Client: My target is a bacterial DUF3467 domain-containing protein: MMEKRQERIQARVDDNVAEGTYSNLLNVIFSQAEFILDFGRLVPGKREVKIVSRIITSPMHLKRFVKILEDNIKQYEDKFGSIKDFDKKEDGERIGF

My starting minibinder is: GKKPYFLEFPYNNPESRIKLILAIDIPEDMTDEEYEKEKERAEKLFKEVVELLNSLPPLEDEIYQSVFQVADSFDEAEMFLEILIDKLKNQ

Computed backbone of the complex, before any changes:
């Protein structure tokens, strides 16, 4: 985690939210009116997939969020180097069905 | 490390209302023989998931679903696929 500094634009983060939650799965469901983003993880001990956070947002907001994320990944890579294995169109083995 | 191995559905069907992508991290010390065996096992399970998905009624109109999972190993990927098979069979 980067060292925290005073932020110019401030928002409250309750303590239980500040801990954060690990996710290695994203399930996206959408209809005309909205997107649902379900962040999940595999729980090996219980042999289950658990949704740990559900975010509901509009198509317009999601489009903006995607752009913001892309820009921040580019800034990260410019500063710290390429993110391996997920940064480029993949030349590795890809099997489609 | 090696590039990840991807299993994805659908291939060449952009109109599908359901999409599934599974990315599998590959250990650097895995031999070519081990890699081929693990790919065959994972592909077999993934094909079963695809068959089950194709056998289900389409999603309700205007509903789309996409699932992306990153697995740290073939073992984790296979567990994920087995869980999906069980859930799909019970729908």
């Amino acid at each position: 985690m980067m060292e925290k500094r005073q932020e110019r634009i401030q928002a409250r983060v309750d303590d239980n939210v500040a801990e954060g939650t690990y996710s290695n799965l994203l399930n996206v469901i959408f209809s005309q009116a909205e997107f649902i983003l379900d962040f999940g993880r595999l729980v090996p001990g219980k042999r289950e997939v658990k949704i740990v956070s559900r975010i509901i947002t509009s198509p317009m907001h999601l489009k903006r969020f995607v752009k913001i994320l892309e820009d921040n990944i580019k800034q990260y890579e410019d500063k710290f180097g390429s993110i391996k294995d997920f940064d480029k169109k993949e030349d590795g083995e890809r099997i489609g069905f | 490390g090696k590039k990840p191995y991807f299993l994805e559905f659908p291939y060449n069907n952009p109109e599908s209302r359901i999409k599934l992508i599974l990315a599998i991290d590959i250990p650097e010390d895995m031999t070519d023989e081990e890699y081929e065996k693990e790919k065959e096992r994972a592909e077999k399970l993934f094909k079963e998931v695809v068959e089950l998905l194709n056998s289900l009624p389409p999603l309700e109109d205007e509903i789309y679903q996409s699932v992306f999972q990153v697995a740290d190993s073939f073992d984790e990927a296979e567990m994920f696929l087995e869980i999906l098979i069980d859930k799909l069979k019970n729908q």

Consultant: All structures and outcomes here come from computation, not from experiment.

Client: The first round is Y64F. Binder Y64 lies against target F30 and shares a backbone hydrogen bond with it. What happens?

Consultant: Predicted affinity is essentially unchanged, so the starting design stays. Phenylalanine keeps both interactions, suggesting that the hydroxyl adds little.

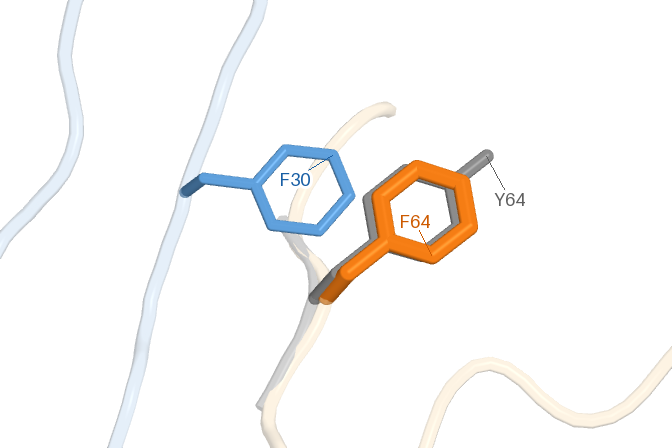
Y64F beside target F30, with the old side chain gray, the new one orange and target residues blue. Here and below, any dashes link polar atoms that lie close in one sampled model; some don't hold up in repeat predictions, and the text doesn't count them.

Client: What about P10M? This proline, in the binder's first strand, only grazes target F97.

Consultant: The modelled interface improves, making this the best design so far. M10 forms backbone hydrogen bonds with target I95 and F97. Proline lacks an amide hydrogen, so replacing it probably lets the strands pair more fully.

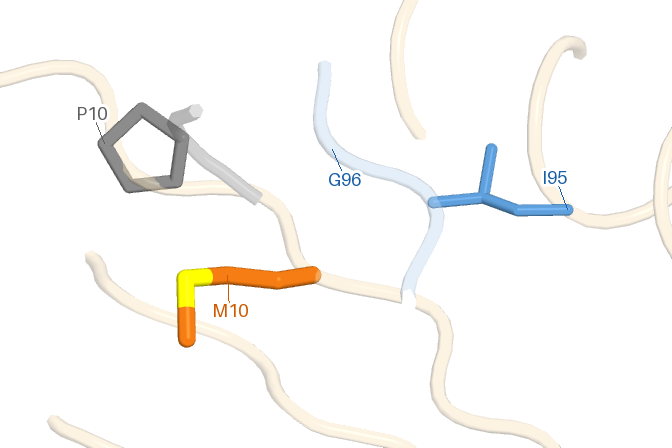
P10M near target I95 and G96, with the old binder laid onto the new pose.

Client: On that design, F6Y with Q65T? Binder F6 contacts target K84, D85, F86, D91 and G92, with backbone bonds to D91 and E93. Binder Q65 hydrogen-bonds to target N27 and touches I29.

Consultant: Predicted affinity holds level, and neither swap is kept. Y6 retains the packing but loses the bond to target D91, while the shorter T65 hardly reaches its neighbours. The contacts don't explain why those losses are tolerated.

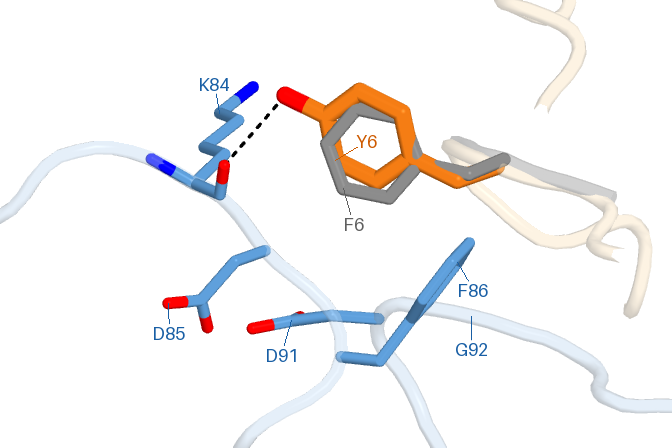
F6Y among target K84, D85, F86, D91 and G92.

Client: And M10Y, where methionine pairs its backbone with target I95 and F97?

Consultant: It is expected to make little difference, so M10 stays. Tyrosine preserves the bonds and adds contact with target R94, I95 and G96, so the backbone seems to matter more than extra packing.

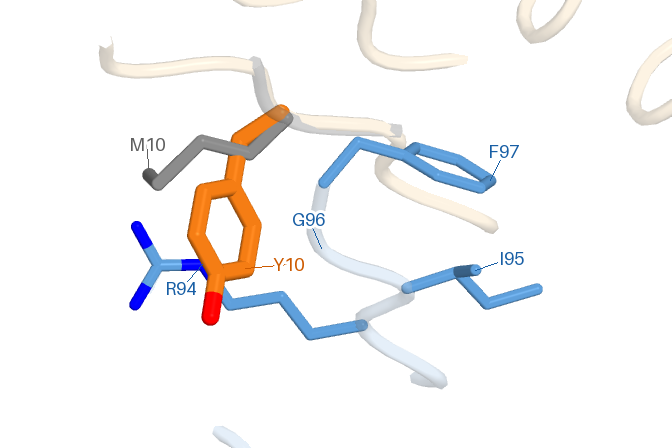
M10Y alongside target R94, I95, G96 and F97.

Client: How do F6G and V70G fare together? The binder's F6 ring lies against the target stretch around F86 and D91, while its V70 backbone bonds to target N24.

Consultant: Predicted affinity increases, and both are carried forward. G6 gives up the ring contacts but still bonds to target E93, and G70 holds target N24. Binder N12 gains a backbone bond to target F97. Glycine's flexibility may let the strands settle better, though neither swap can be credited alone.

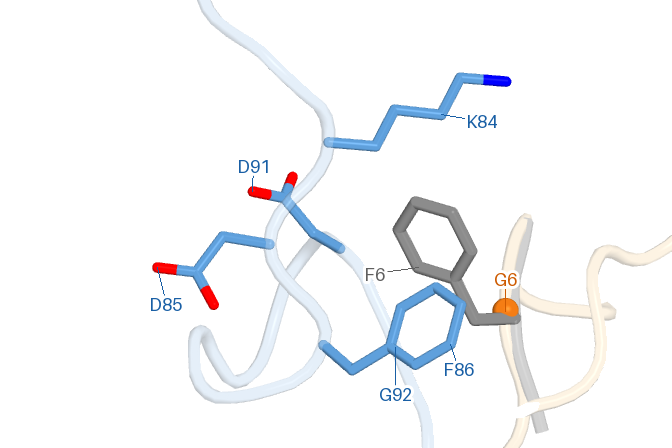
F6G with target K84, D85, F86, D91 and G92.

Client: Binder F9, in the first strand, rests on target I95. What does F9L do?

Consultant: The modelled interface is about as good as before, and F9 remains. Leucine touches target I95 and F97, while binder N12 loses its bond to the latter. Gains and losses may cancel.

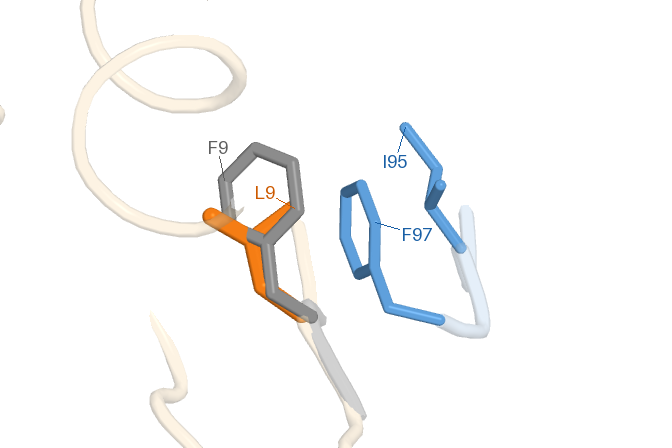
F9L next to target I95 and F97.

Client: What of V50W with I83N? V50, in the binder's first helix, meets target F97. I83, in its second, sits against target R47, E48 and V49.

Consultant: Predicted affinity decreases sharply, and both are dropped. No reliable binding arrangement emerges, so the new contacts are unknown. Tryptophan might crowd target F97, or polar asparagine might spoil a hydrophobic contact.

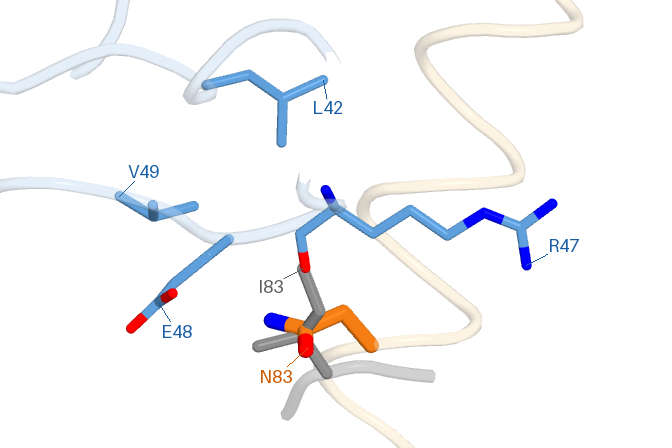
I83N with target L42, R47, E48 and V49.

Client: This round combines Y5H, S66K and M79Y. Binder Y5 touches target K84, F86 and D91 and bonds to the D85 backbone. Binder S66 pairs with target V28, and binder M79 leans on target R47.

Consultant: The combination is expected to hurt and is set aside. H5 makes only faint contact, K66 keeps the pairing, and Y79 adds target L42 and bonds to the backbones of K46 and R47. Lost packing at binder position 5 or the longer side chain at 66 could outweigh those gains.

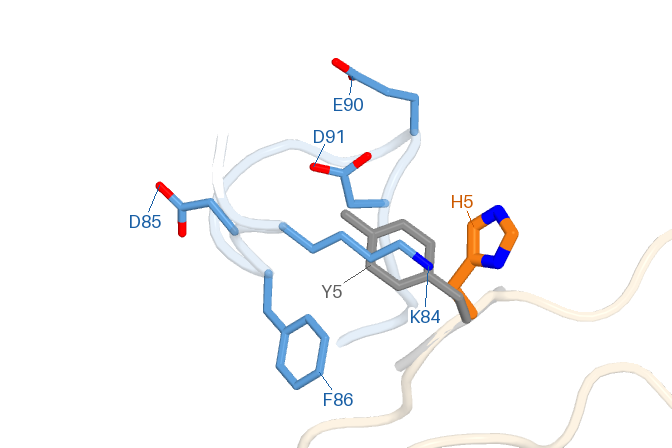
Y5H near target K84, D85, F86, E90 and D91.

Client: And S66Y alone? That serine, in the binder's third strand, bonds to target V28 through its backbone.

Consultant: The modelled interface deteriorates, so serine stays. The bond survives, and the contacts offer no explanation. Perhaps large side chains fit poorly here, which would also agree with the round containing S66K.

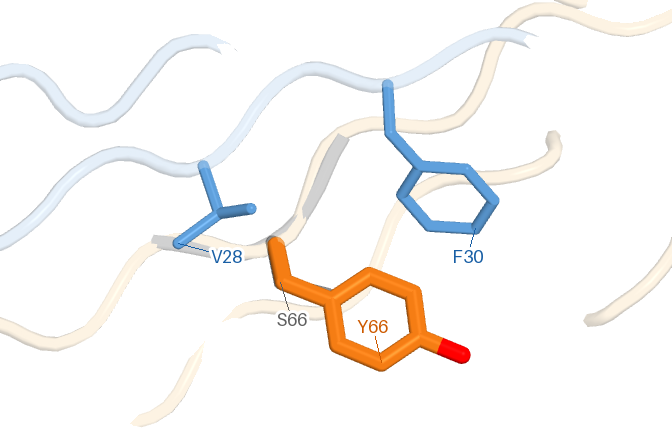
S66Y beside target V28 and F30.

Client: Further along that strand, A71 has no consistent contact with the target. What about A71V?

Consultant: This swap is expected to help, and it joins the best design so far. Valine only brushes target L42, but binder G6 gains a backbone bond to target D91, and binder M79 reaches target P44. Valine favors strand conformations, so the benefit may be indirect.

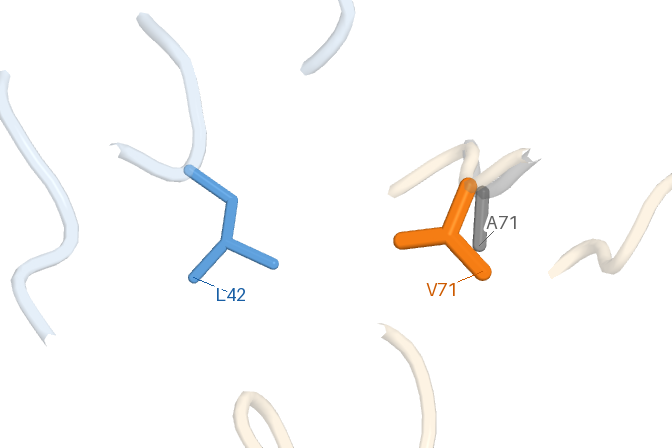
A71V near target L42.

Client: Now Y5F, A23V and F68I. Binder Y5 touches target K84 and D91, pairing with the latter's backbone. Binder A23 meets target F86, and binder F68 pairs with target L26.

Consultant: Predicted affinity decreases, and none is retained. F5 shifts onto target E93 and I95, and the binder's backbone bonds from positions 5 and 6 to target D91 disappear. V23 and I68 keep their predecessors' contacts, making the rearranged loop a plausible but unproven cause.

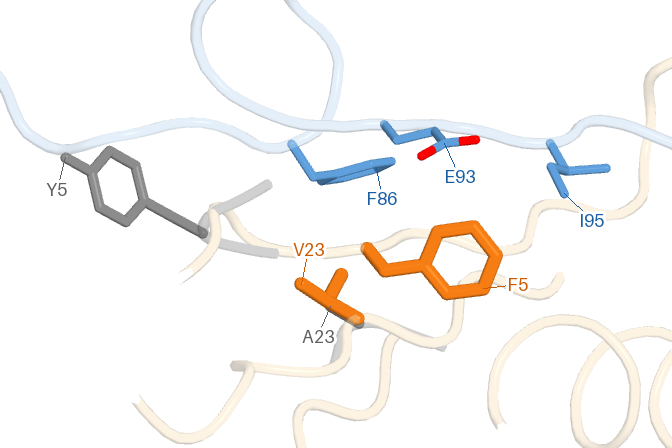
Y5F and A23V near target F86, E93 and I95, with the old binder laid onto the new pose.

Client: Suppose Y64F, V67R and M79Y come together? The old residues contact target F30, target N27, and target P44 and R47, respectively.

Consultant: The modelled interface deteriorates badly, so all three are discarded. F64 and R67 keep their partners, and Y79 again bonds to the backbones of target K46 and R47, but binder I83 loses target V49. Since Y64F alone looks neutral, suspicion falls on the long, charged arginine or the bulky tyrosine.

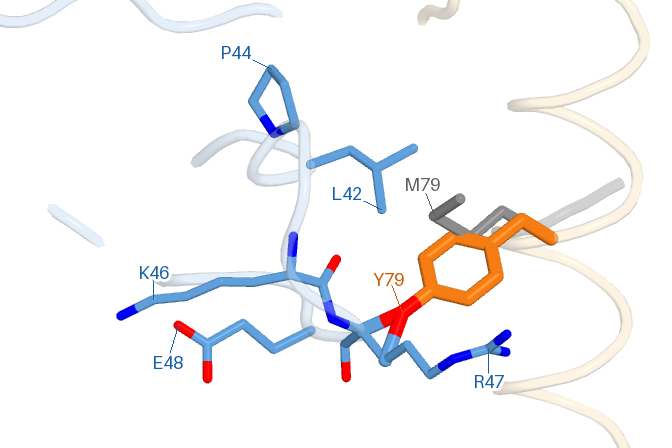
M79Y among target L42, P44, K46, R47 and E48.

Client: How about E62D with I83E? Binder loop residue E62 skims target F30, S31 and Q32, while binder I83 nestles against target R47, E48 and V49.

Consultant: The pair is expected to hurt greatly and is left out. D62 remains peripheral. E83 still touches target R47 and E48, but trades packing on V49 for a hydrogen bond to its backbone. Together with the I83N round, this suggests a need for a hydrophobic side chain, although neither round isolates it.

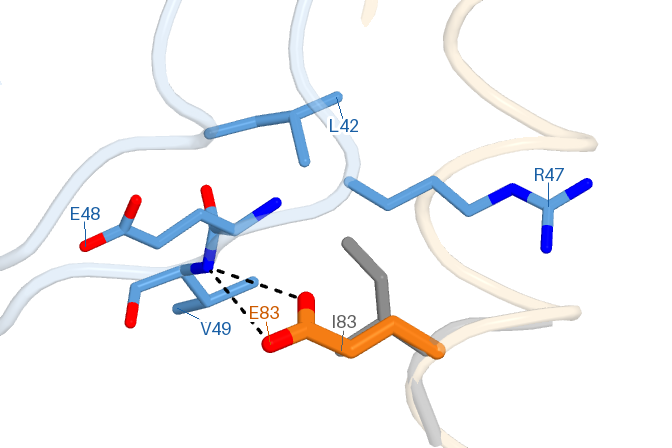
I83E beside target L42, R47, E48 and V49.

Client: What comes of L7M, K47I and E62G? Binder L7 lies against target E93 and I95, binder K47 against target F97, and binder E62 is just within reach of target F30 through Q32.

Consultant: Predicted affinity increases, and the best design so far takes all three. Each keeps the same neighbours, while binder M10 gains contact with target R94. Isoleucine may suit the target's F97 ring better than lysine does, but the contacts single out no swap.

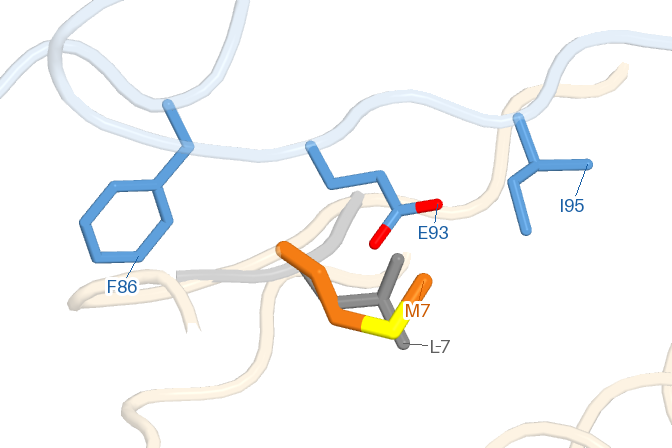
L7M with target F86, E93 and I95.

Client: And K39R with Q65L? Binder K39 touches target E93 and I95, forming a salt bridge with E93. Binder Q65 bonds to target N27 and rests on I29.

Consultant: Together they are expected to hurt, so neither stays. R39 retains only target I95, and L65 only target I29. Losing the salt bridge, the hydrogen bond or both is the likely cost.

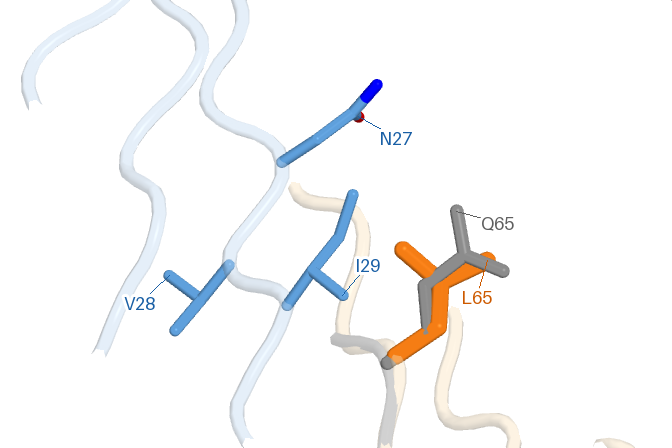
Q65L alongside target N27, V28 and I29.

Client: Binder M7 now sits against target E93 and I95. What does M7D do?

Consultant: Predicted affinity decreases, and methionine is kept. Aspartate scarcely contacts target F86 and E93, and binder N12 loses its bond to target F97. A short acidic side chain probably cannot cover target I95 and may be repelled by E93.

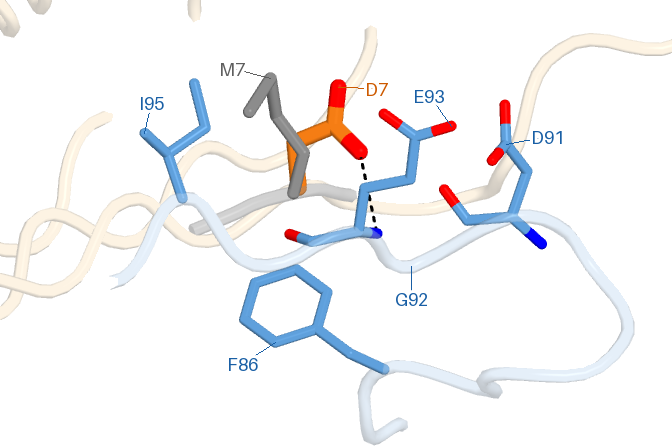
M7D near target F86, D91, G92, E93 and I95.

Client: What about M10Q, I24V and Q65H? Binder M10 touches target R94 and pairs with I95 and F97. Binder I24 grazes target F86, and binder Q65 bonds to target N27 while touching I29.

Consultant: The modelled interface deteriorates, and the swaps are not adopted. Q10 and V24 preserve the old contacts, whereas H65 keeps target I29 but loses N27. That bond may contribute, but the round with Q65T loses it at no clear cost, so the cause is uncertain.

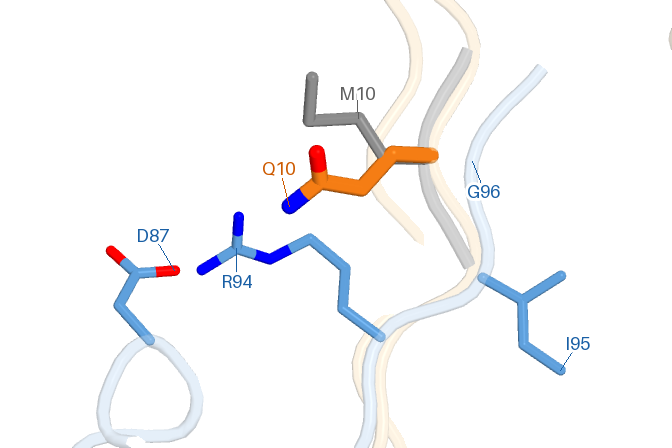
M10Q with target D87, R94, I95 and G96.

Client: Which design ranks highest overall?

Consultant: The one carrying F6G, L7M, P10M, K47I, E62G, V70G and A71V, with predicted affinity far above the start: GKKPYGMEFMYNNPESRIKLILAIDIPEDMTDEEYEKEKERAEKLFIEVVELLNSLPPLEDGIYQSVFQGVDSFDEAEMFLEILIDKLKNQ

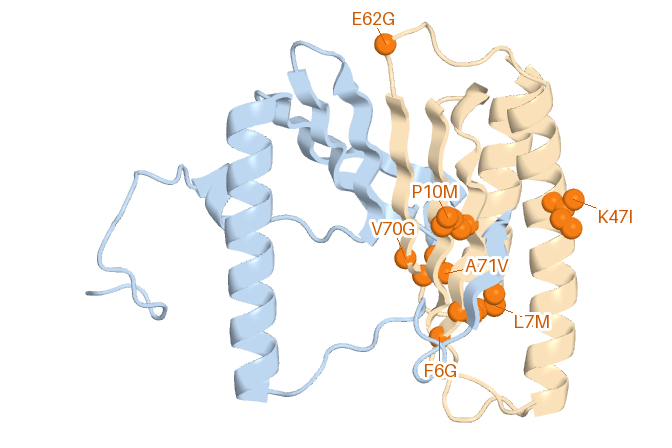
The final complex, with the target pale blue, the binder pale orange and side chains that differ from the start as orange spheres.

Client: So what does this target want from a binder?

Consultant: The predictions favor backbone pairing along two target strands. Binder positions 6, 8, 10 and 12 follow target E93 to F97, and binder positions 64, 66, 68 and 70 follow target F30 back to N24. Position 10 needs a free backbone amide, glycines at 6 and 70 work together, and valine suits 71.

Around that pairing, the models favor hydrophobic binder side chains: M7 and F9 on target I95; F46, I47 and V50 on target F97; and I83 on target V49. They also support keeping binder Y5, and the polar links from binder K39 to target E93 and binder Q65 to target N27, though those come from combined swaps.

In the binder, they argue against proline at 10, aspartate at 7 and tyrosine at 66. Less certainly, they disfavor polar residues at 83, tryptophan at 50, arginine at 67 and tyrosine at 79.